# Fitting a minibinder to a Streptomyces NO VEIN domain protein

One leucine on a strand of the target offers a binder both its side chain for packing and its backbone for hydrogen bonding. It lies beside a hydrophobic, largely helical surface with arginines at the rim. The target is a Protein NO VEIN C-terminal domain-containing protein from Streptomyces, possibly a single domain of it, and the binder has 72 residues.

Target sequence: MLTTIRRYPPPGIDTQTARRDLWRQCGGPIDDVPILLDILIHMGLVEAQDTRLKVTKAGVKIATQDHQSGGKLLGLALIRSGLFAGQARSLLEVSNINPSRSLSCPKELALSVAPQLTGILRRFTGAVALTDQLTVAADLVAEISDVWSLLPPTAGPEIDFRKDMGNRGELYSYRYCRSIASDAAKVRWVARDDETLGYDIEDLNLTPKRLIEVKASGETAVRFFLSRNEWRMAHRFESAYEIHFWGGVSLKTPAKDEFDKLTKLGYPLIFRGLEGLLASKHLTAMPTQYLVTQADGD

Starting binder: SPKKIKFLDDQYFKKIDKKTGDPYYLIIIYFEFDGEKLTYIERFYDDDEEDAKLFINLLKGLFQFFYEILLN

This is the structural model for those sequences.
């Protein structure tokens, strides 16, 4: 039996967004927001015996620490639980392993592929540096790598914590663009830096550079939304602005396997020169919202 | 700057579930987030007072992680 706080998310934060983000971090089924007790049971810090609950030995170890030490141990328990295994694998895929066996990754990229895991990693003062690079000390990398290699098949693939269609689509277009680029280092995943840009990826191998907006769907039918800023960017930059569409994204298939499958099926579908495609009726568009303002001169 | 949880108080009361006869602790955690005072109420089905105290500490730790990680 659970009692949920009616104001669990604070005022001024969208309740559905906060619940959805918590659910993504927990790695559970999509249909329900997890209860904190269920998370503690999943982590092995509390166990259920019939109708009774008991704090486990691991739970006692964490609960008896001071606030800072307990927070560190709880962060490790969260990582070891596999709740963020998808983010962890994505972070490893895009990072460099240094000769010291530490891990480094551009800050923008780390926050793009592993936003919640990056937040958890910050709890290890001295083990993680976050400036313009995420740097993870070698002993912590070793501990995380062991957990990430032990993902159970039914707990989901490495991508489970990246259930968001948009995040998965961005990863796929990033991999795709790098795979065909003459210089993969010139493909930049910029969406986490500045959402006001109106695109997710830039490819500096091309002149003019390509500005890439990524759309993903569980359906194969081409249907997506453009924000006002994305619409403006598509018209402003014409053929230099590309829309990549990834259809049939399941979120339940490992990201590597799904990427390989979808590329064999001909994804991404690339739409370049949106105004021309609309004029030729290859695509159709309709407004979905209106901004109402008082007229100028009043 | 990042918003933080401030824990104000916690209470626990030993109770008996009227339907099952099972003992539990009714746990109440009082906290403040972004200037708002909130409560969290939970039933911990255990008759050991020390386990209830440990459970409260685990809940507080987990609240801090999810509120501060999610909302910053």
């Amino acid at each position: 039996m659970l009692t949920t706080i009616r104001r669990y998310p604070p005022p001024g934060i969208d309740t559905q967004t906060a619940r959805r983000d918590l659910w993504r971090q927990c790695g559970g089924p999509i249909d329900d927001v997890p209860i904190l007790l269920d998370i503690l049971i999943h982590m092995g810090l509390v166990e259920a015996q019939d109708t009774r609950l008991k704090v486990t030995k691991a739970g006692v170890k964490i609960a008896t620490q001071d606030h800072q030490s307990g927070g560190k141990l709880l962060g490790l328990a969260l990582i070891r639980s596999g709740l963020f295994a998808g983010q962890a694998r994505s972070l490893l895929e895009v990072s460099n392993i240094n000769p010291s066996r530490s891990l480094s990754c551009p800050k923008e990229l780390a926050l793009s592929v592993a936003p919640q895991l990056t937040g958890i990693l910050r709890r290890f003062t001295g083990a993680v540096a976050l400036t313009d690079q995420l740097t993870v000390a070698a002993d912590l990398v070793a501990e995380i790598s062991d957990v990430w290699s032990l993902l159970p098949p039914t707990a989901g693939p490495e991508i489970d914590f990246r259930k968001d269609m948009g995040n998965r689509g961005e990863l796929y277009s990033y991999r795709y663009c790098r795979s065909i680029a003459s210089d993969a280092a010139k493909v930049r995943w910029v969406a986490r830096d500045d959402e006001t840009l109106g695109y997710d990826i830039e490819d500096l191998n091309l002149t003019p550079k390509r500005l890439i907006e990524v759309k993903a769907s569980g359906e194969t039918a081409v249907r997506f939304f453009l924000s006002r800023n994305e619409w403006r960017m598509a018209h402003r930059f014409e053929s230099a602005y590309e829309i990549h569409f990834w259809g049939g994204v399941s979120l339940k298939t490992p990201a590597k396997d799904e990427f390989d499958k979808l590329t064999k099926l001909g994804y991404p579908l690339i739409f370049r020169g949106l105004e021309g495609l609309l004029a030729s009726k290859h695509l159709t568009a309709m407004p979905t919202q209106y901004l109402v303002t008082q007229a100028d001169g009043d | 700057s990042p918003k933080k949880i401030k824990f104000l108080d916690d209470q626990y009361f030993k109770k008996i579930d009227k339907k099952t006869g099972d003992p539990y602790y009714l746990i109440i955690i009082y906290f403040e987030f972004d200037g708002e005072k909130l409560t969290y109420i939970e039933r911990f089905y255990d008759d050991d007072e020390e386990d209830a105290k440990l459970f409260i500490n685990l809940l507080k730790g987990l609240f801090q992680f999810f509120y501060e990680i999610l909302l910053n």

All structures and outcomes here are computed predictions, untested at the bench.

That leucine is target Leu53, which meets the ring of binder Phe44 and the backbone of binder Tyr45. The binder's helix lays Phe55, Leu58, Leu62 and Phe65 across the hydrophobic surface, while its Glu36, Asp47 and Glu68 pair with target Arg7, Arg52 and Arg123, respectively. Each candidate changes the best binder so far, called the parent, and is compared with it.

## Candidate 1

Changing aspartate 47 to arginine is predicted to diminish binding. In the parent, this loop aspartate forms a salt bridge with target Arg52. The candidate cannot be placed reliably on the target, but a likely explanation is that two positive charges now face each other where opposite ones did.

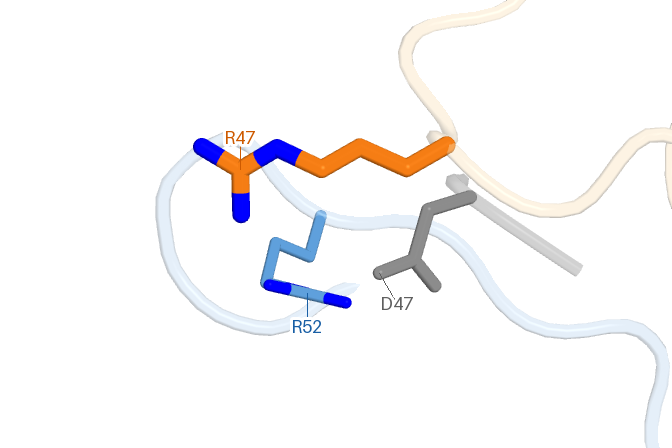
Aspartate 47 to arginine beside target Arg52, with the old side chain gray, the new one orange and the target blue. These views use one predicted model apiece and draw its polar contacts as dashes; the text follows the consensus of the predictions, so the two can differ.

## Candidate 2

Leucine 58 to methionine with phenylalanine 63 to isoleucine is predicted to be neutral. On the helix, Met58 keeps target Leu40, Leu45 and Gly59 but trades Ile62 and Ala63 for Val55, while binder Ile63 only grazes target Leu36. The binder shifts, making and losing other contacts that may roughly cancel. The parent stays.

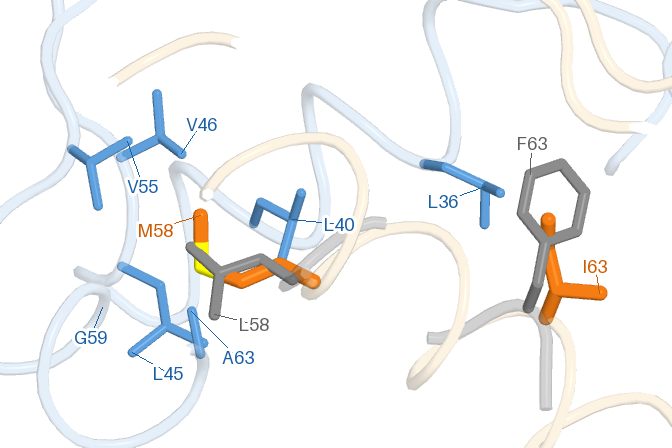
Leucine 58 to methionine and phenylalanine 63 to isoleucine, with target Leu36, Leu40, Leu45 and Val55.

## Candidate 3

Phenylalanine 33 to lysine and leucine 58 to valine are together expected to hurt, and no dependable pose emerges. Binder Leu58 nestles among target Leu40, Leu45, Gly59, Ile62 and Ala63, a space that valine, shorter and less suited to a helix, probably underfills. Phe33, on the binder's second strand, has no lasting target contact, but a lysine there could disturb the fold.

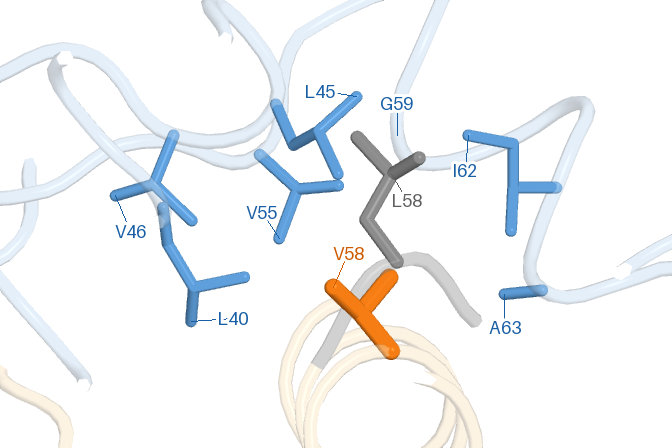
Leucine 58 to valine among target Leu40, Leu45, Gly59, Ile62 and Ala63.

## Candidate 4

With glutamate 36 to phenylalanine and leucine 70 to lysine, the design is predicted to bind worse. The first change removes the third-strand carboxylate that pairs with target Arg7. The second puts a charge near the helix end, where the parent's leucine has no consistent partner. With the docking uncertain, either could be responsible.

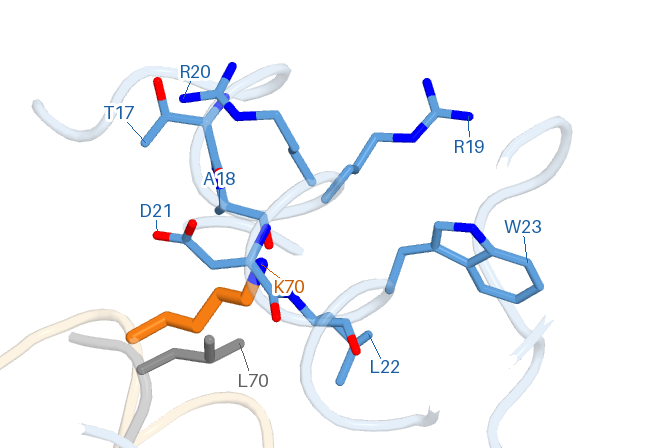
Leucine 70 to lysine, laid onto the parent's pose, with target Thr17 through Trp23.

## Candidate 5

Pairing glutamate 42 to aspartate with leucine 62 to phenylalanine is expected to reduce affinity. Binder Glu42, on the third strand, only brushes target Thr3 and Leu37, whereas helix residue Leu62 fits among target Leu36, Ile39, Leu40 and Leu78. A ring may crowd that site, though the model settles on no clear pose and the changes are not separated.

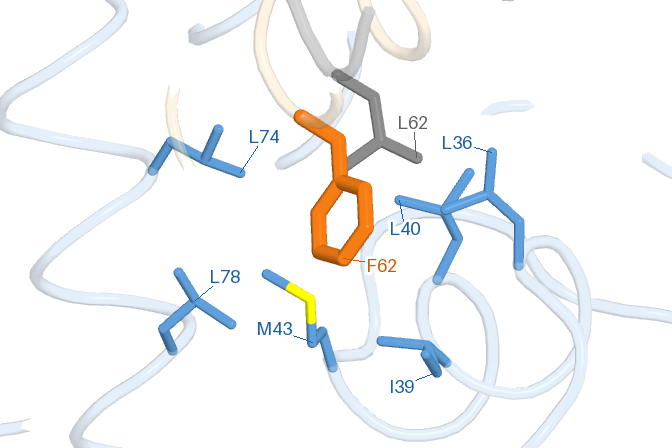
Leucine 62 to phenylalanine among target Leu36, Ile39, Leu40 and Leu78.

## Candidate 6

Phenylalanine 44 to glutamine plus tyrosine 45 to glutamine is predicted to be deleterious. These residues hold target Leu53 where the binder's third strand runs into a loop. Glutamine could still make the backbone hydrogen bond, so the cost more plausibly lies in lost aromatic packing or altered loop shape. The candidate's placement is too doubtful to tell.

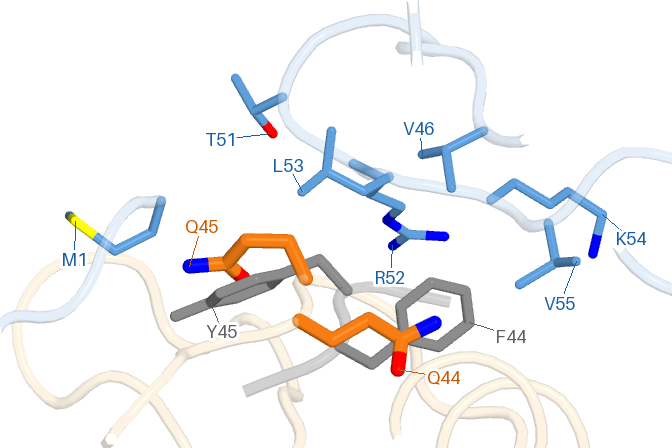
Phenylalanine 44 to glutamine and tyrosine 45 to glutamine, near target Arg52, Leu53 and Lys54.

## Candidate 7

Changing aspartate 51 to glutamine is predicted to boost binding. The aspartate, early in the helix, hardly reaches target Lys54 and Val55. Glutamine packs against Val55 and hydrogen bonds to its backbone, presumably helped by its extra methylene and amide group. Binder Asp22 loses its bond to target Thr51, and binder Ile69 leaves target Gln116, as the pose adjusts. This becomes the parent.

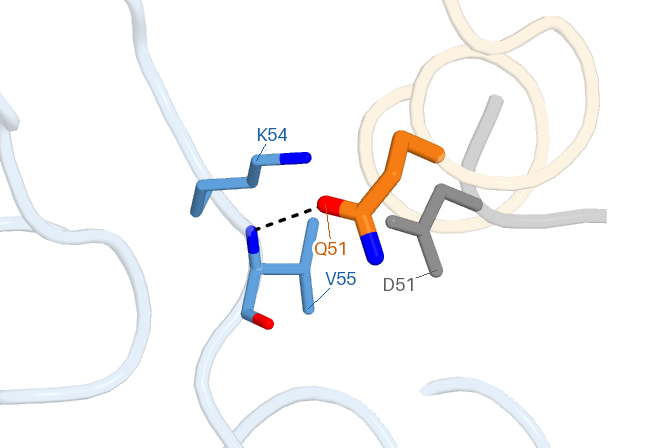
Aspartate 51 to glutamine beside target Lys54 and Val55.

## Candidate 8

Threonine 39 to lysine with glutamine 51 to isoleucine is expected to reduce affinity sharply, leaving no trustworthy pose. Isoleucine's side chain cannot hydrogen bond to the backbone of target Val55, which may explain some of the loss. Thr39, on the binder's third strand, has no persistent contact, but the added charge could also contribute.

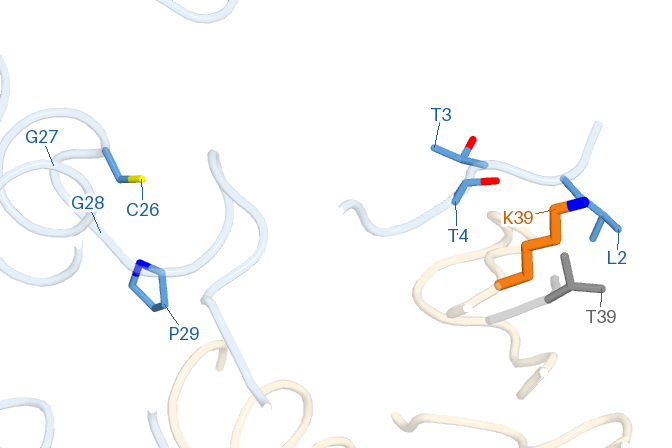
Threonine 39 to lysine, with target Leu2 through Thr4 and Cys26 through Pro29.

## Candidate 9

A design carrying glutamine 51 to tryptophan and leucine 71 to tryptophan is predicted to bind far worse. Its position on the target is unresolved, but a bulky indole seems unlikely to reproduce glutamine's fit against target Val55. Binder Leu71, at the helix end, has no regular contact to lose, and its share is unknown.

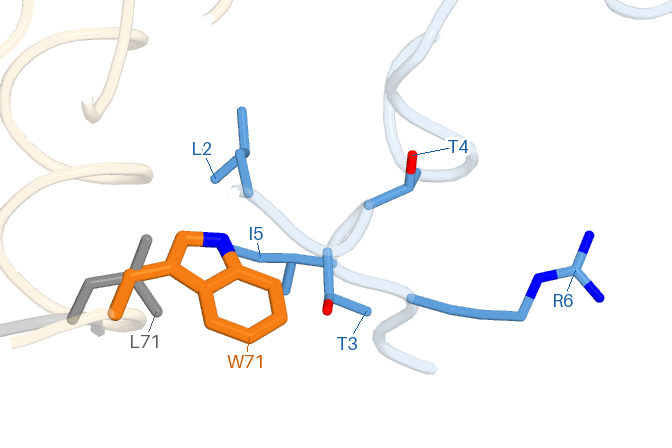
Leucine 71 to tryptophan, laid onto the parent's pose, with target Leu2 through Arg6.

## Candidate 10

Aspartate 46 to asparagine together with phenylalanine 66 to valine is expected to enhance affinity. In the loop, Asp46 pairs with target Arg52 and Lys54; Asn46 instead hydrogen bonds to the backbone of target Leu53. On the helix, Phe66 rests against target Leu36 and Ile39, whereas Val66 merely skims Leu36. The binder shifts and its Asp22 regains target Thr51.

A bond to the backbone may be worth more here than salt bridges, or the smaller valine may let the helix settle. Both changes are carried forward.

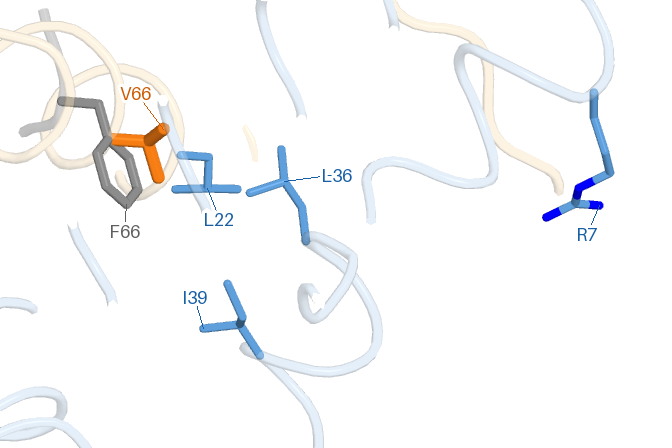
Phenylalanine 66 to valine, with target Arg7, Leu22, Leu36 and Ile39.

## Candidate 11

Phenylalanine 55 to leucine and phenylalanine 63 to leucine are jointly predicted to be beneficial. On the helix, Leu55 keeps target Leu37 but gives up Leu40 and Val46, and binder Leu63 still meets target Leu36. In the adjusted pose, binder Tyr30 reaches target Leu2 and binder Glu42 lies against target Leu37, although the bond to target Thr51 goes again. Slimmer helix side chains perhaps let the sheet approach. This is the new parent.

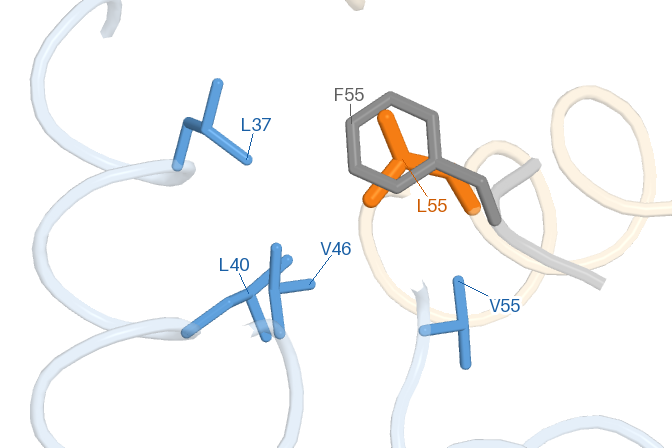
Phenylalanine 55 to leucine among target Leu37, Leu40, Val46 and Val55.

## Candidate 12

Threonine 39 to leucine is expected to leave affinity about the same. Where threonine lightly contacts target Thr3 and Ile5, leucine packs against Ile5, Tyr8 and Pro9. The binder also moves and its Tyr30 loses target Leu2, possibly offsetting the gain. The parent is retained.

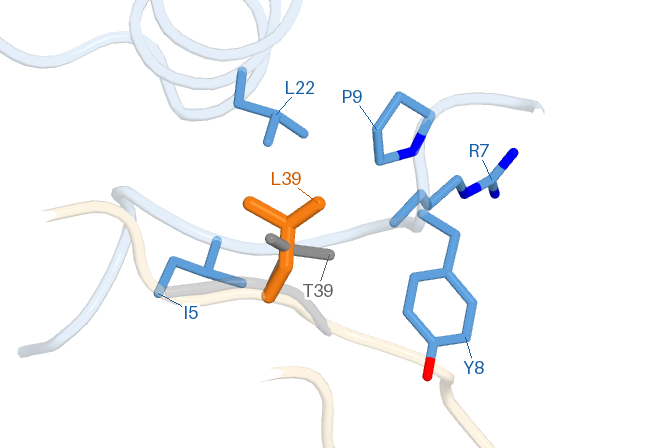
Threonine 39 to leucine, with the parent laid onto the new pose, near target Ile5, Tyr8 and Pro9.

## Candidate 13

Combining tyrosine 40 to alanine with phenylalanine 44 to valine is predicted to diminish binding greatly. In the parent, these third-strand rings cover target Leu36 and Leu53, respectively. Ala40 makes no stable contact, Val44 scarcely reaches Leu53, and binder Tyr30 slips off target Leu2. The sheet appears to need bulk at one or both positions.

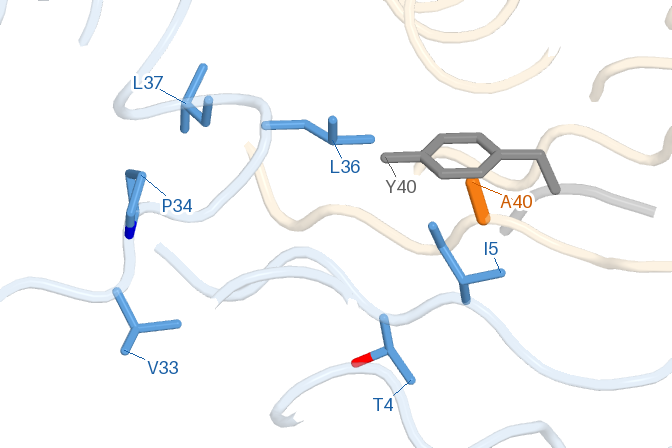
Tyrosine 40 to alanine, with target Ile5, Pro34, Leu36 and Leu37.

## Candidate 14

Changing leucine 58 to lysine is predicted to be strongly deleterious. The leucine fills the hollow lined by target Leu40, Leu45, Val55, Gly59, Ile62 and Ala63. With lysine, the binder adopts a different pose, and the new side chain just grazes target Ile35. Burying a charge in that nonpolar hollow is probably too costly.

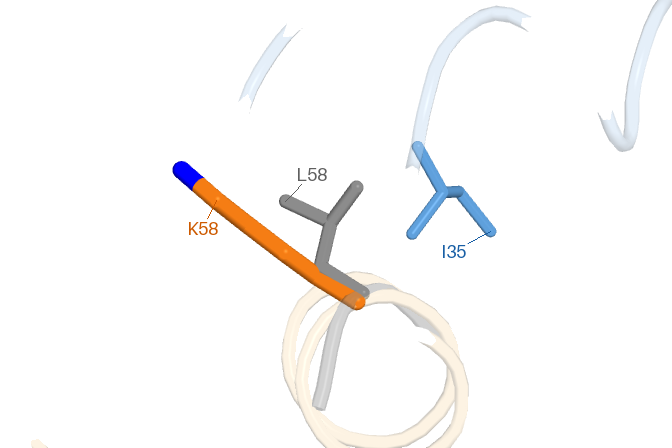
Leucine 58 to lysine, with the parent laid onto the new pose, near target Ile35.

## Candidate 15

Glutamate 42 to phenylalanine with glutamine 51 to aspartate is expected to hurt considerably. Binder Phe42 adds target Val33 to the existing Leu37 contact, and binder Leu54 gains target Val60. Binder Asp51 still touches target Val55 but lacks the hydrogen bond to its backbone. Candidate 7 suggests that this loss matters, although the ring may carry its own cost.

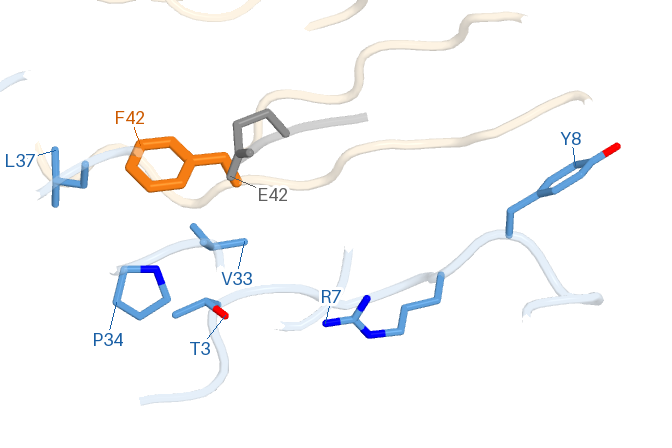
Glutamate 42 to phenylalanine near target Val33, Pro34 and Leu37.

## Candidate 16

The change of glutamate 36 to aspartate is predicted to be neutral. In this parent the strand residue no longer holds target Arg7, and the shorter acid finds no lasting partner either, so there seems little to lose. Binder Tyr30 drifts from target Leu2, and the change is not kept.

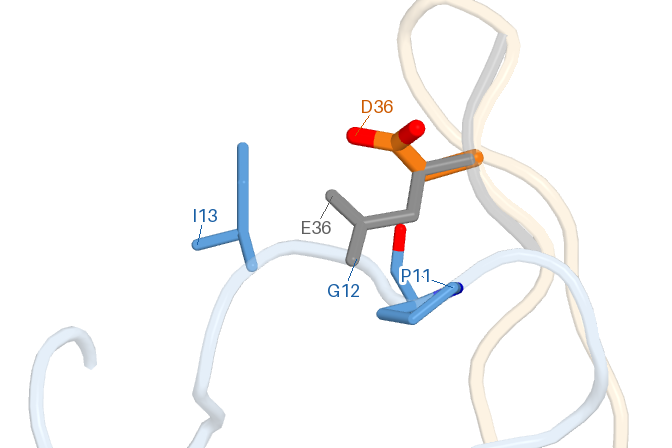
Glutamate 36 to aspartate, with the parent laid onto the new pose, and target Pro11, Gly12 and Ile13.

## Candidate 17

With leucine 38 to histidine, the design is predicted to bind about as well as the parent, which stays. Neither side chain engages the target consistently from this third-strand position. Binder Tyr30 again leaves target Leu2 as the pose moves, suggesting that this contact is dispensable.

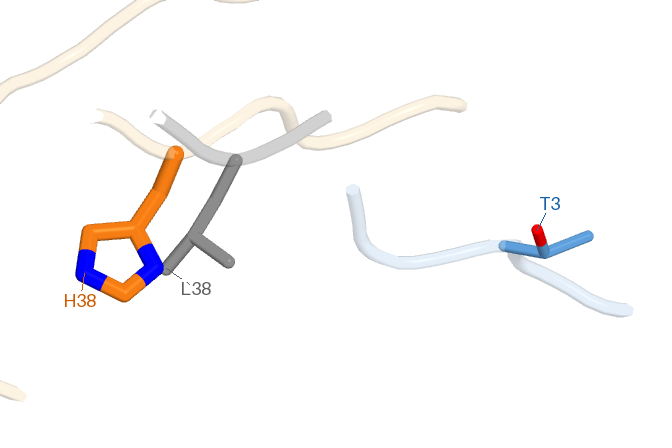
Leucine 38 to histidine, with target Thr3.

## What the target asks of a binder

The best design overall is candidate 11, predicted to bind far better than the start. It carries aspartate 46 to asparagine, aspartate 51 to glutamine, phenylalanine 55 to leucine, phenylalanine 63 to leucine and phenylalanine 66 to valine.

Final binder: SPKKIKFLDDQYFKKIDKKTGDPYYLIIIYFEFDGEKLTYIERFYNDDEEQAKLLINLLKGLLQFVYEILLN

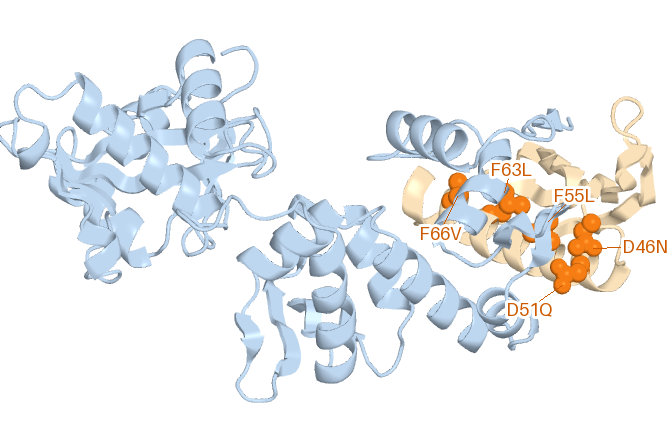
The final complex, with the target pale blue, the binder pale orange and side chains that differ from the start as orange spheres.

The predictions favor a helix that presents moderately sized aliphatic side chains to the surface around target Leu36 and Leu40. Binder Leu58 and Leu62 form its center. Methionine appears tolerable at 58 and lysine is strongly disfavored, while valine at 58 and phenylalanine at 62 are suspect on the evidence of paired changes. Leucines at 55 and 63 and valine at 66 belong to favored pairs, though none is tested alone. Farther along, binder Phe65, Ile69 and Leu70 extend the packing, and Glu68 pairs with target Arg123.

Along the target strand from Arg52 to Val55, the models prefer well-placed polar groups: the binder's Asp47 against the arginine, and its Asn46 and Gln51 amides against the backbone, with the clearest support for Gln51. On the sheet they favor keeping binder Tyr40 and Phe44 aromatic, while positions 36, 38 and 39 accept some substitutions. They argue against a charge in the hydrophobic center, a positive residue facing target Arg52, and giving up the hydrogen bond to target Val55 in exchange for more hydrophobic bulk.